Designing a minibinder against a bacterial universal stress protein

The binder covered a surface of a bacterial universal stress protein made up of a short hydrophobic helix, a loop bearing a tryptophan, and a strand flanked by helices with charged side chains. All structures and outcomes here were computed from a model, so they are plausible predictions that no measurement has confirmed.

Target sequence: MGAVAGYLVVANETAESPELLSAVAEIHARDPRAEFLIVVPATPLNLLQQFEGTAKSARALAAQRAQSMRRHLEDRGIRVRSTRIGSWDPYVAIEAELAAEEYEAVVLSTLPPGVSRWLRMDLQSRIARRHPGMRIIHVVARSAPSESAEKTPR

Starting binder sequence: SLDEEIEDLEYELMFMLERLEAWEDENNENYNPDIEFRGGYGFEYYYEDEEAYKEDKKEFKKKAKRYKELLKEREELRKAA

The two are predicted to dock like this:
Amino acid sequence: MGAVAGYLVVANETAESPELLSAVAEIHARDPRAEFLIVVPATPLNLLQQFEGTAKSARALAAQRAQSMRRHLEDRGIRVRSTRIGSWDPYVAIEAELAAEEYEAVVLSTLPPGVSRWLRMDLQSRIARRHPGMRIIHVVARSAPSESAEKTPR
Amino acid sequence: SLDEEIEDLEYELMFMLERLEAWEDENNENYNPDIEFRGGYGFEYYYEDEEAYKEDKKEFKKKAKRYKELLKEREELRKAA
Repeated sequence: MGAVAGYLVVANETAESPELLSAVAEIHARDPRAEFLIVVPATPLNLLQQFEGTAKSARALAAQRAQSMRRHLEDRGIRVRSTRIGSWDPYVAIEAELAAEEYEAVVLSTLPPGVSRWLRMDLQSRIARRHPGMRIIHVVARSAPSESAEKTPR
Repeated sequence: SLDEEIEDLEYELMFMLERLEAWEDENNENYNPDIEFRGGYGFEYYYEDEEAYKEDKKEFKKKAKRYKELLKEREELRKAA
């Protein structure tokens, strides 16, 4: 625990969102001890496409998102300690990381209320109940994650 | 209800998919170690042999077909309302 403060960054579709990247940059600027670990749950986007064999595996998609986020942060001079793929269930993925080591905070990145499955499953409250005193920094993306900083015309 | 049946099946399919993909990733001779995975389940949750994997892959396909049928049924009911 010495001079290092680990921040567990949790995202799926929002891994490249400007809001998440900015939130991590603010932590980096404010906390000289900060180290970041990225975890992306391997949640399939479309079960029918997985069944039909036309979609990239859930693990491969999660890995692509984690690598992309790492790249964007490193382009800003922010070191990422590690990236990991978690269980499809984000609560299980977060618990597995919290059981493995201590963290200063969890940075939880979600889609907005009304569209976020993670907010609908009450993810933040479940983590807080299991880990009293854990600081949870909730970041909400404002744009469609599949195109990152671009929006579909029309 | 139909919505509950769909939700239950979605949940089941997600569990099955994680197990199947774990086997497929670890048993590919061209495995790329750049993908780091940390599951939250015990060792007994994942397959120990290829026959168990093959049985669940077959079962996954059956349940996914059922899921597609339920989604179509729900869509038809929504159009009729």

The binder's first helix lay across target L47, W88 and R59. Its long loop made backbone hydrogen bonds with target I85 in the strand, and its second helix covered target L47, L48 and F51. This design served as the first lead, and each variant was built from and compared with the current lead.

1. The replacements E21N and R38D were predicted to weaken binding. Binder E21 had hydrogen-bonded to the backbone of target A58 and R59, while binder R38 had paired with the backbone of target I85 and formed a salt bridge with target E97. Neither new residue kept a stable contact, and the binder shifted. Asparagine may have been too short, and aspartate may have been repelled by E97.

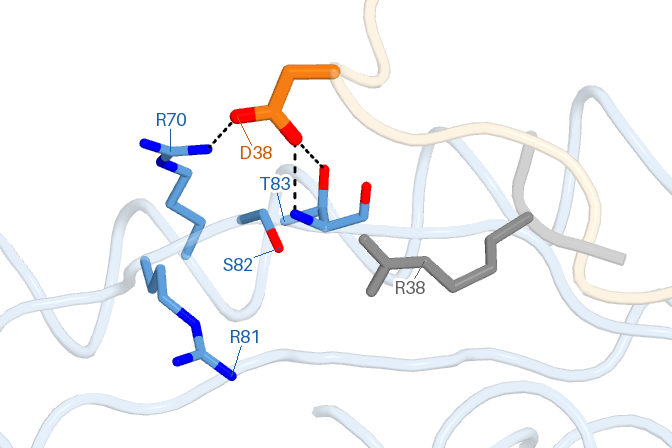
R38D, with the old binder overlaid on the new pose, the old side chain in gray, the new one in orange, and target R70, R81, S82 and T83 in blue. Here and below, any dashes link polar atoms that lie close in one sampled model; some don't hold up in repeat predictions, and the text doesn't count them.

2. With E18H and D34N, the variant was predicted to bind more weakly. In the first helix, histidine still rested against target S87 and W88 but lost the glutamate's hydrogen bonds to S87 and the W88 backbone. Binder loop position 34 only grazed target Q67 with either residue, which made the lost bonds the likelier cause.

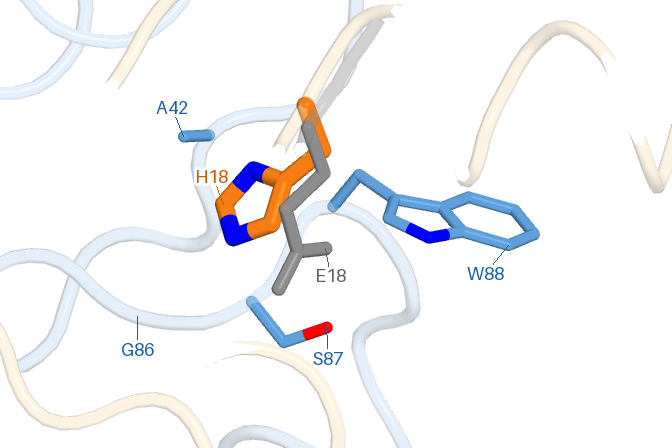
E18H beside target A42, G86, S87 and W88.

3. P33L was predicted to strengthen binding, and this variant became the current lead. Proline in the binder loop had made no lasting contact, whereas leucine packed against target R59 and A60. An arginine offers a nonpolar stem as well as a charge, and leucine probably helped by covering that surface.

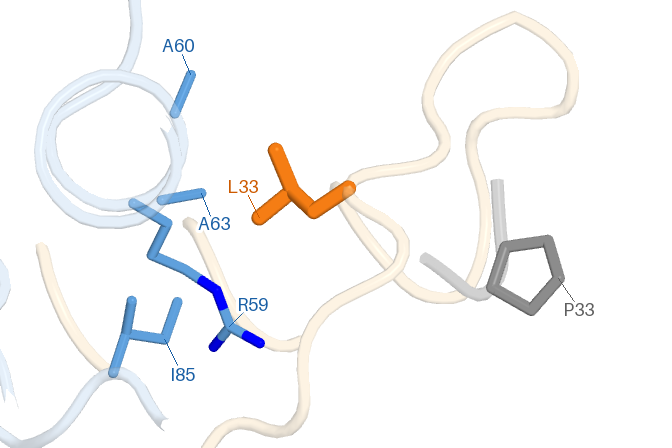
P33L near target R59, A60, A63 and I85, with the old binder overlaid on the new pose.

4. Combining E18Q with Y31F weakened predicted binding. Glutamine kept the hydrogen bonds to target S87 and W88, although a neutral amide usually accepts such bonds less strongly than a carboxylate. In the binder loop, removing the tyrosine hydroxyl was accompanied by loss of contact with target A60. Either replacement could have been responsible.

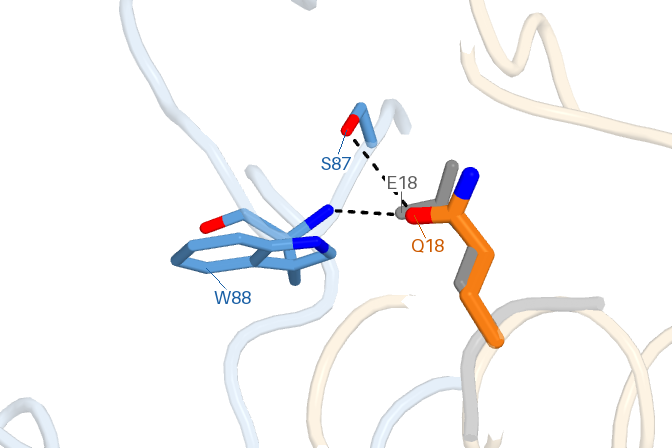
E18Q beside target S87 and W88.

5. The variant carrying E18S and E36L was predicted to bind far more weakly. The short serine still touched target W88 but made neither of the glutamate's hydrogen bonds. Leucine in the binder loop preserved the backbone bond to target I85 while giving up the salt bridge and packing with target R84. Losing polar anchors at two separate sites probably explained the large drop.

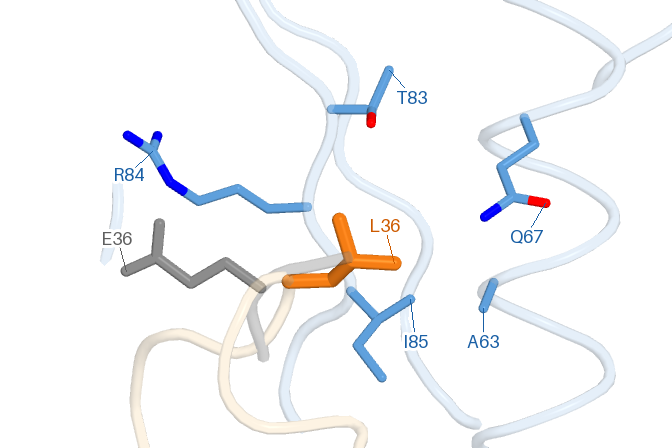
E36L with target A63, Q67, T83, R84 and I85.

6. Together, F15N and A64M were predicted to strengthen binding, and both were carried forward. Asparagine in the first helix stayed against target W88 and added a hydrogen bond to it. In the second helix, alanine had reached only target F51, whereas the longer, flexible methionine also covered L47 and L48. Both changes looked chemically favorable, but their contributions could not be separated.

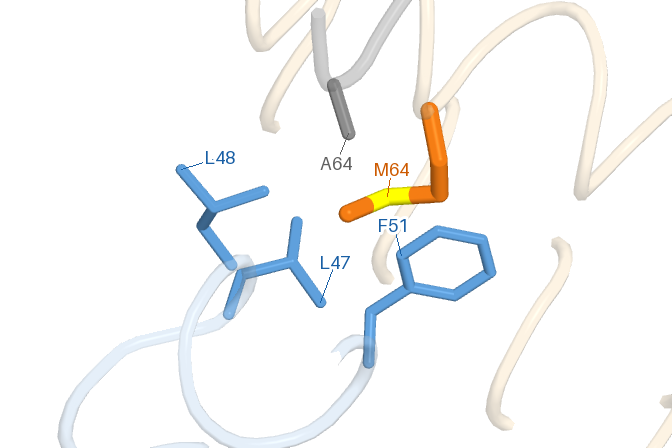
A64M with target L47, L48 and F51.

7. D34E left predicted binding about the same and was not kept. A backbone hydrogen bond between this loop position and target Q67 gave way to a glancing contact, and binder L33 lost its packing against target A60. Those contacts appeared to matter little.

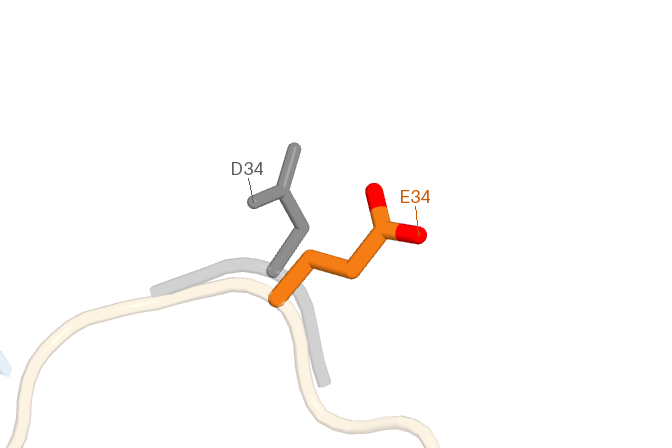
D34E, with no target residue near enough to be drawn.

8. Y11F with F37M gave a variant predicted to bind more weakly. Binder position 11 packed against target W88 with or without its hydroxyl. In the loop, however, binder F37 had spanned target R59, I85 and G86, and methionine retained only I85. A flat ring probably covered the surface over the glycine better than a thin chain could.

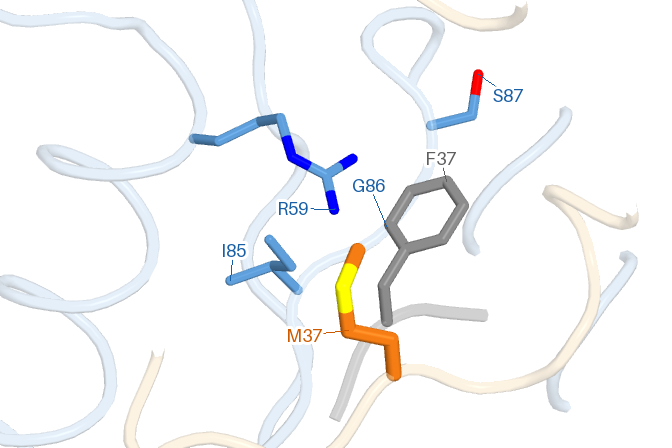
F37M among target R59, I85, G86 and S87.

9. After A22V and D25E, the design was predicted to bind more tightly and became the current lead. Glutamate in the first helix kept the aspartate's salt bridge to target R59 and also packed against that residue, plausibly because of its extra methylene group. Valine, like alanine, only brushed R59, though a contribution from it could not be excluded.

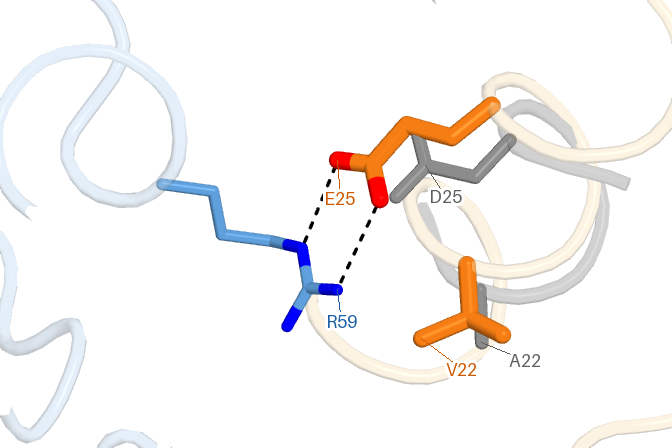
D25E and A22V beside target R59.

10. L17S made essentially no difference to predicted binding, so the lead stood. In the current lead, this first-helix leucine only skimmed target L47 and Q50, and serine did the same. Binder L13 and Y67 also lost their packing against target L47, without evident cost.

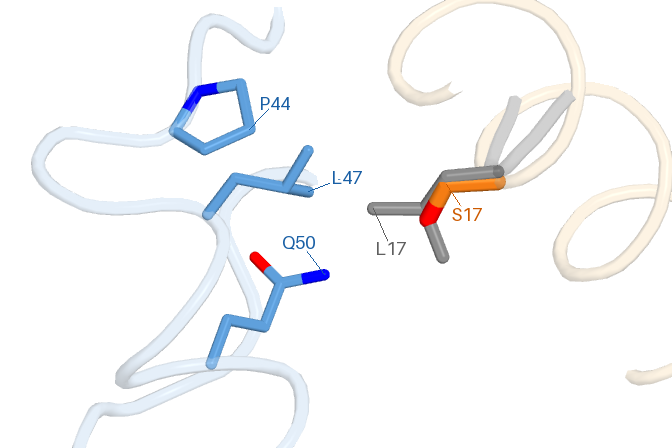
L17S near target P44, L47 and Q50.

11. R38P and Y67M were predicted to weaken binding greatly. Binder R38 had supplied a backbone bond to target I85, a salt bridge to E97 and packing against R84 and A96, all of which vanished. Proline has no backbone amide hydrogen and restricts the chain's shape, which may explain why binder E36 also lost its bond to the strand. In the second helix, methionine lost the tyrosine's contact with target L47, possibly adding to the penalty.

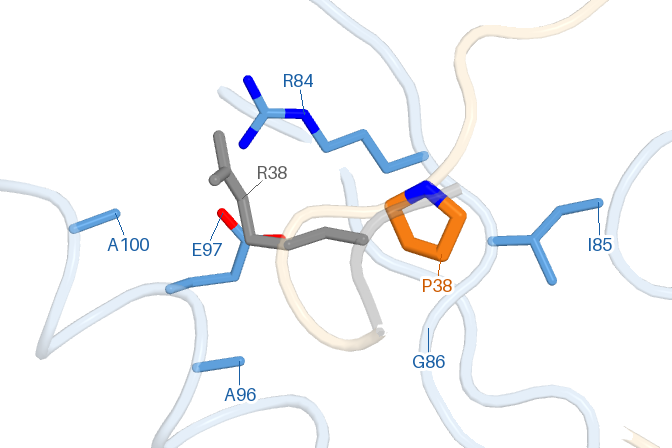
R38P with target R84, I85, G86, A96, E97 and A100.

12. With M14L, predicted binding was about unchanged, and methionine was retained. Leucine occupied the same place on the first helix, against target P44, L47 and W88. This nonpolar site apparently accepted either of these similarly sized hydrophobic side chains.

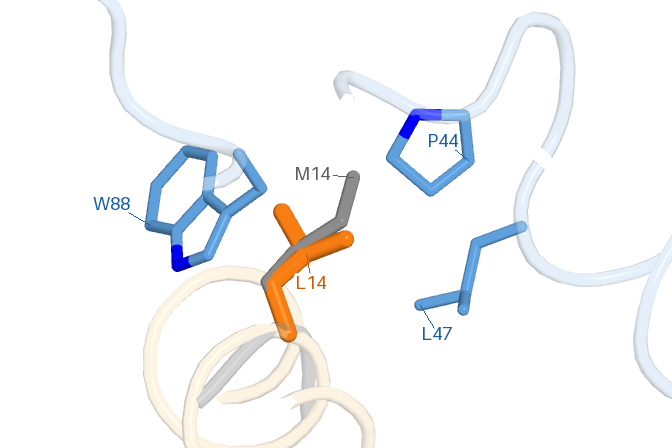
M14L among target P44, L47 and W88.

13. The neighboring replacements I35T and E36R produced a variant predicted to bind much more weakly. Binder I35 had nestled between target A63 and Q67 in a helix and T83, R84 and I85 in the strand, but the smaller, polar threonine hardly reached the strand. Arginine put a positive charge where glutamate had paired with target R84, and it held no stable contact. Binder L33 also lost contacts, suggesting that poorer packing and charge repulsion had loosened the loop.

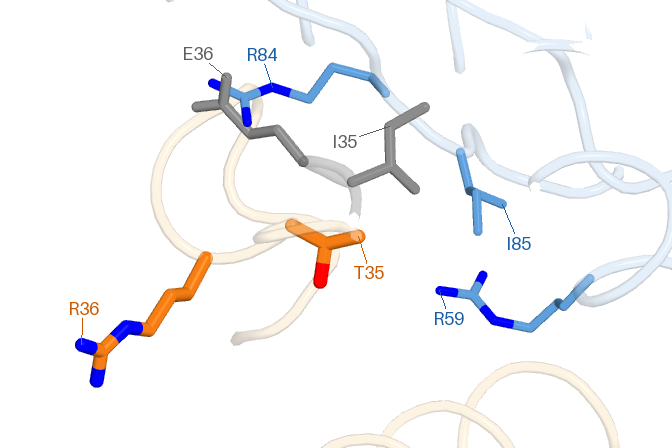
I35T and E36R near target R59, R84 and I85, with the old binder overlaid on the new pose.

14. K61R was predicted to bind about as tightly as the current lead, which stayed in place. Both side chains lay against target F51 from the second helix, presumably offering the ring a similar long stem and positive tip.

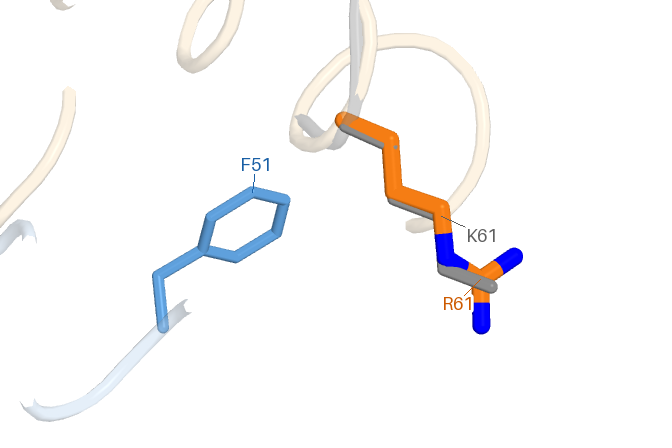
K61R beside target F51.

15. Pairing E36L with F60V was predicted to weaken binding. Leucine kept the backbone bond to target I85 and this time packed against R84, but it could not form the salt bridge. Valine in the second helix still touched target F51, though with a smaller side chain. The missing charge was a plausible cause, as in variant 5, but E36L was never tested alone.

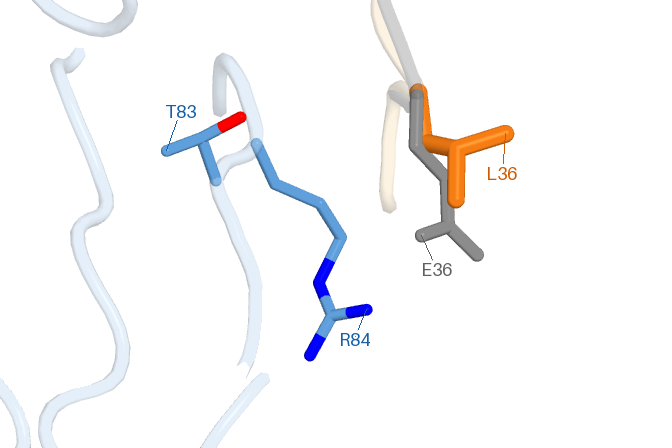
E36L beside target T83 and R84.

16. For E18Q with I35D, the prediction was far weaker binding. Glutamine again preserved the hydrogen bonds to target S87 and W88. Aspartate lost all of the isoleucine's packing, while binder L33 came away from target R59 and A60. Burying a charge is costly, so I35D probably explained why the drop was larger than in variant 4, which also contained E18Q.

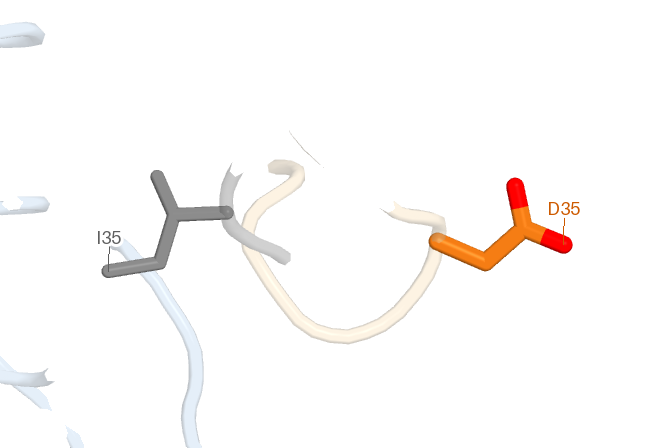
I35D, with the old binder overlaid on the new pose and no target residue near enough to be drawn.

The best design overall was variant 9, which carried F15N, A22V, D25E, P33L and A64M. It was predicted to bind far more tightly than the starting design, and its interface was modelled with confidence.

Final binder sequence: SLDEEIEDLEYELMNMLERLEVWEEENNENYNLDIEFRGGYGFEYYYEDEEAYKEDKKEFKKKMKRYKELLKEREELRKAA

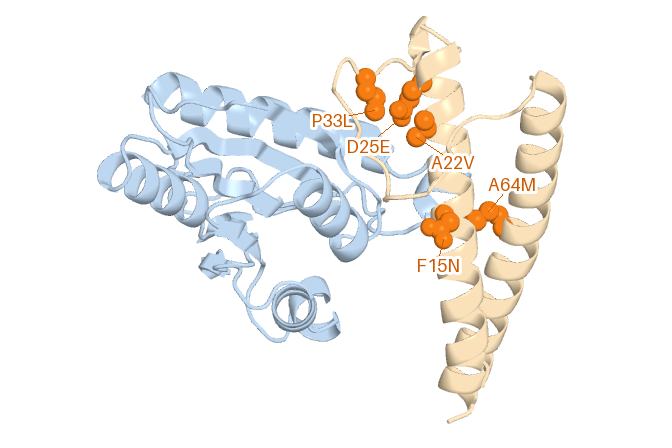
The whole final complex, with the target in pale blue, the binder in pale orange and the side chains that differ from the start as orange spheres.

The predictions favored a binder loop held against the target strand by backbone hydrogen bonds and supported by matching side chains. These were leucine at binder position 33 over target R59 and A60, isoleucine at 35 between the target's helix and strand, and an aromatic ring at 37 over target G86. Charge complemented that packing, with binder E36 facing target R84 and binder R38 facing target E97.

On the binder helices, the predictions favored glutamate at 18 for target S87 and W88, and methionine or leucine at 14. Binder N15 at target W88, binder E25 at target R59 and binder M64 on the hydrophobic helix also belonged to favored variants, although each arrived in a pair. Binder positions 17, 34 and 61 tolerated the single replacements tried. The changes to avoid, all inferred from paired replacements, were polar residues at 35, loss of the negative charge at 18 or 36, loss of the ring at 37, and proline or aspartate at 38.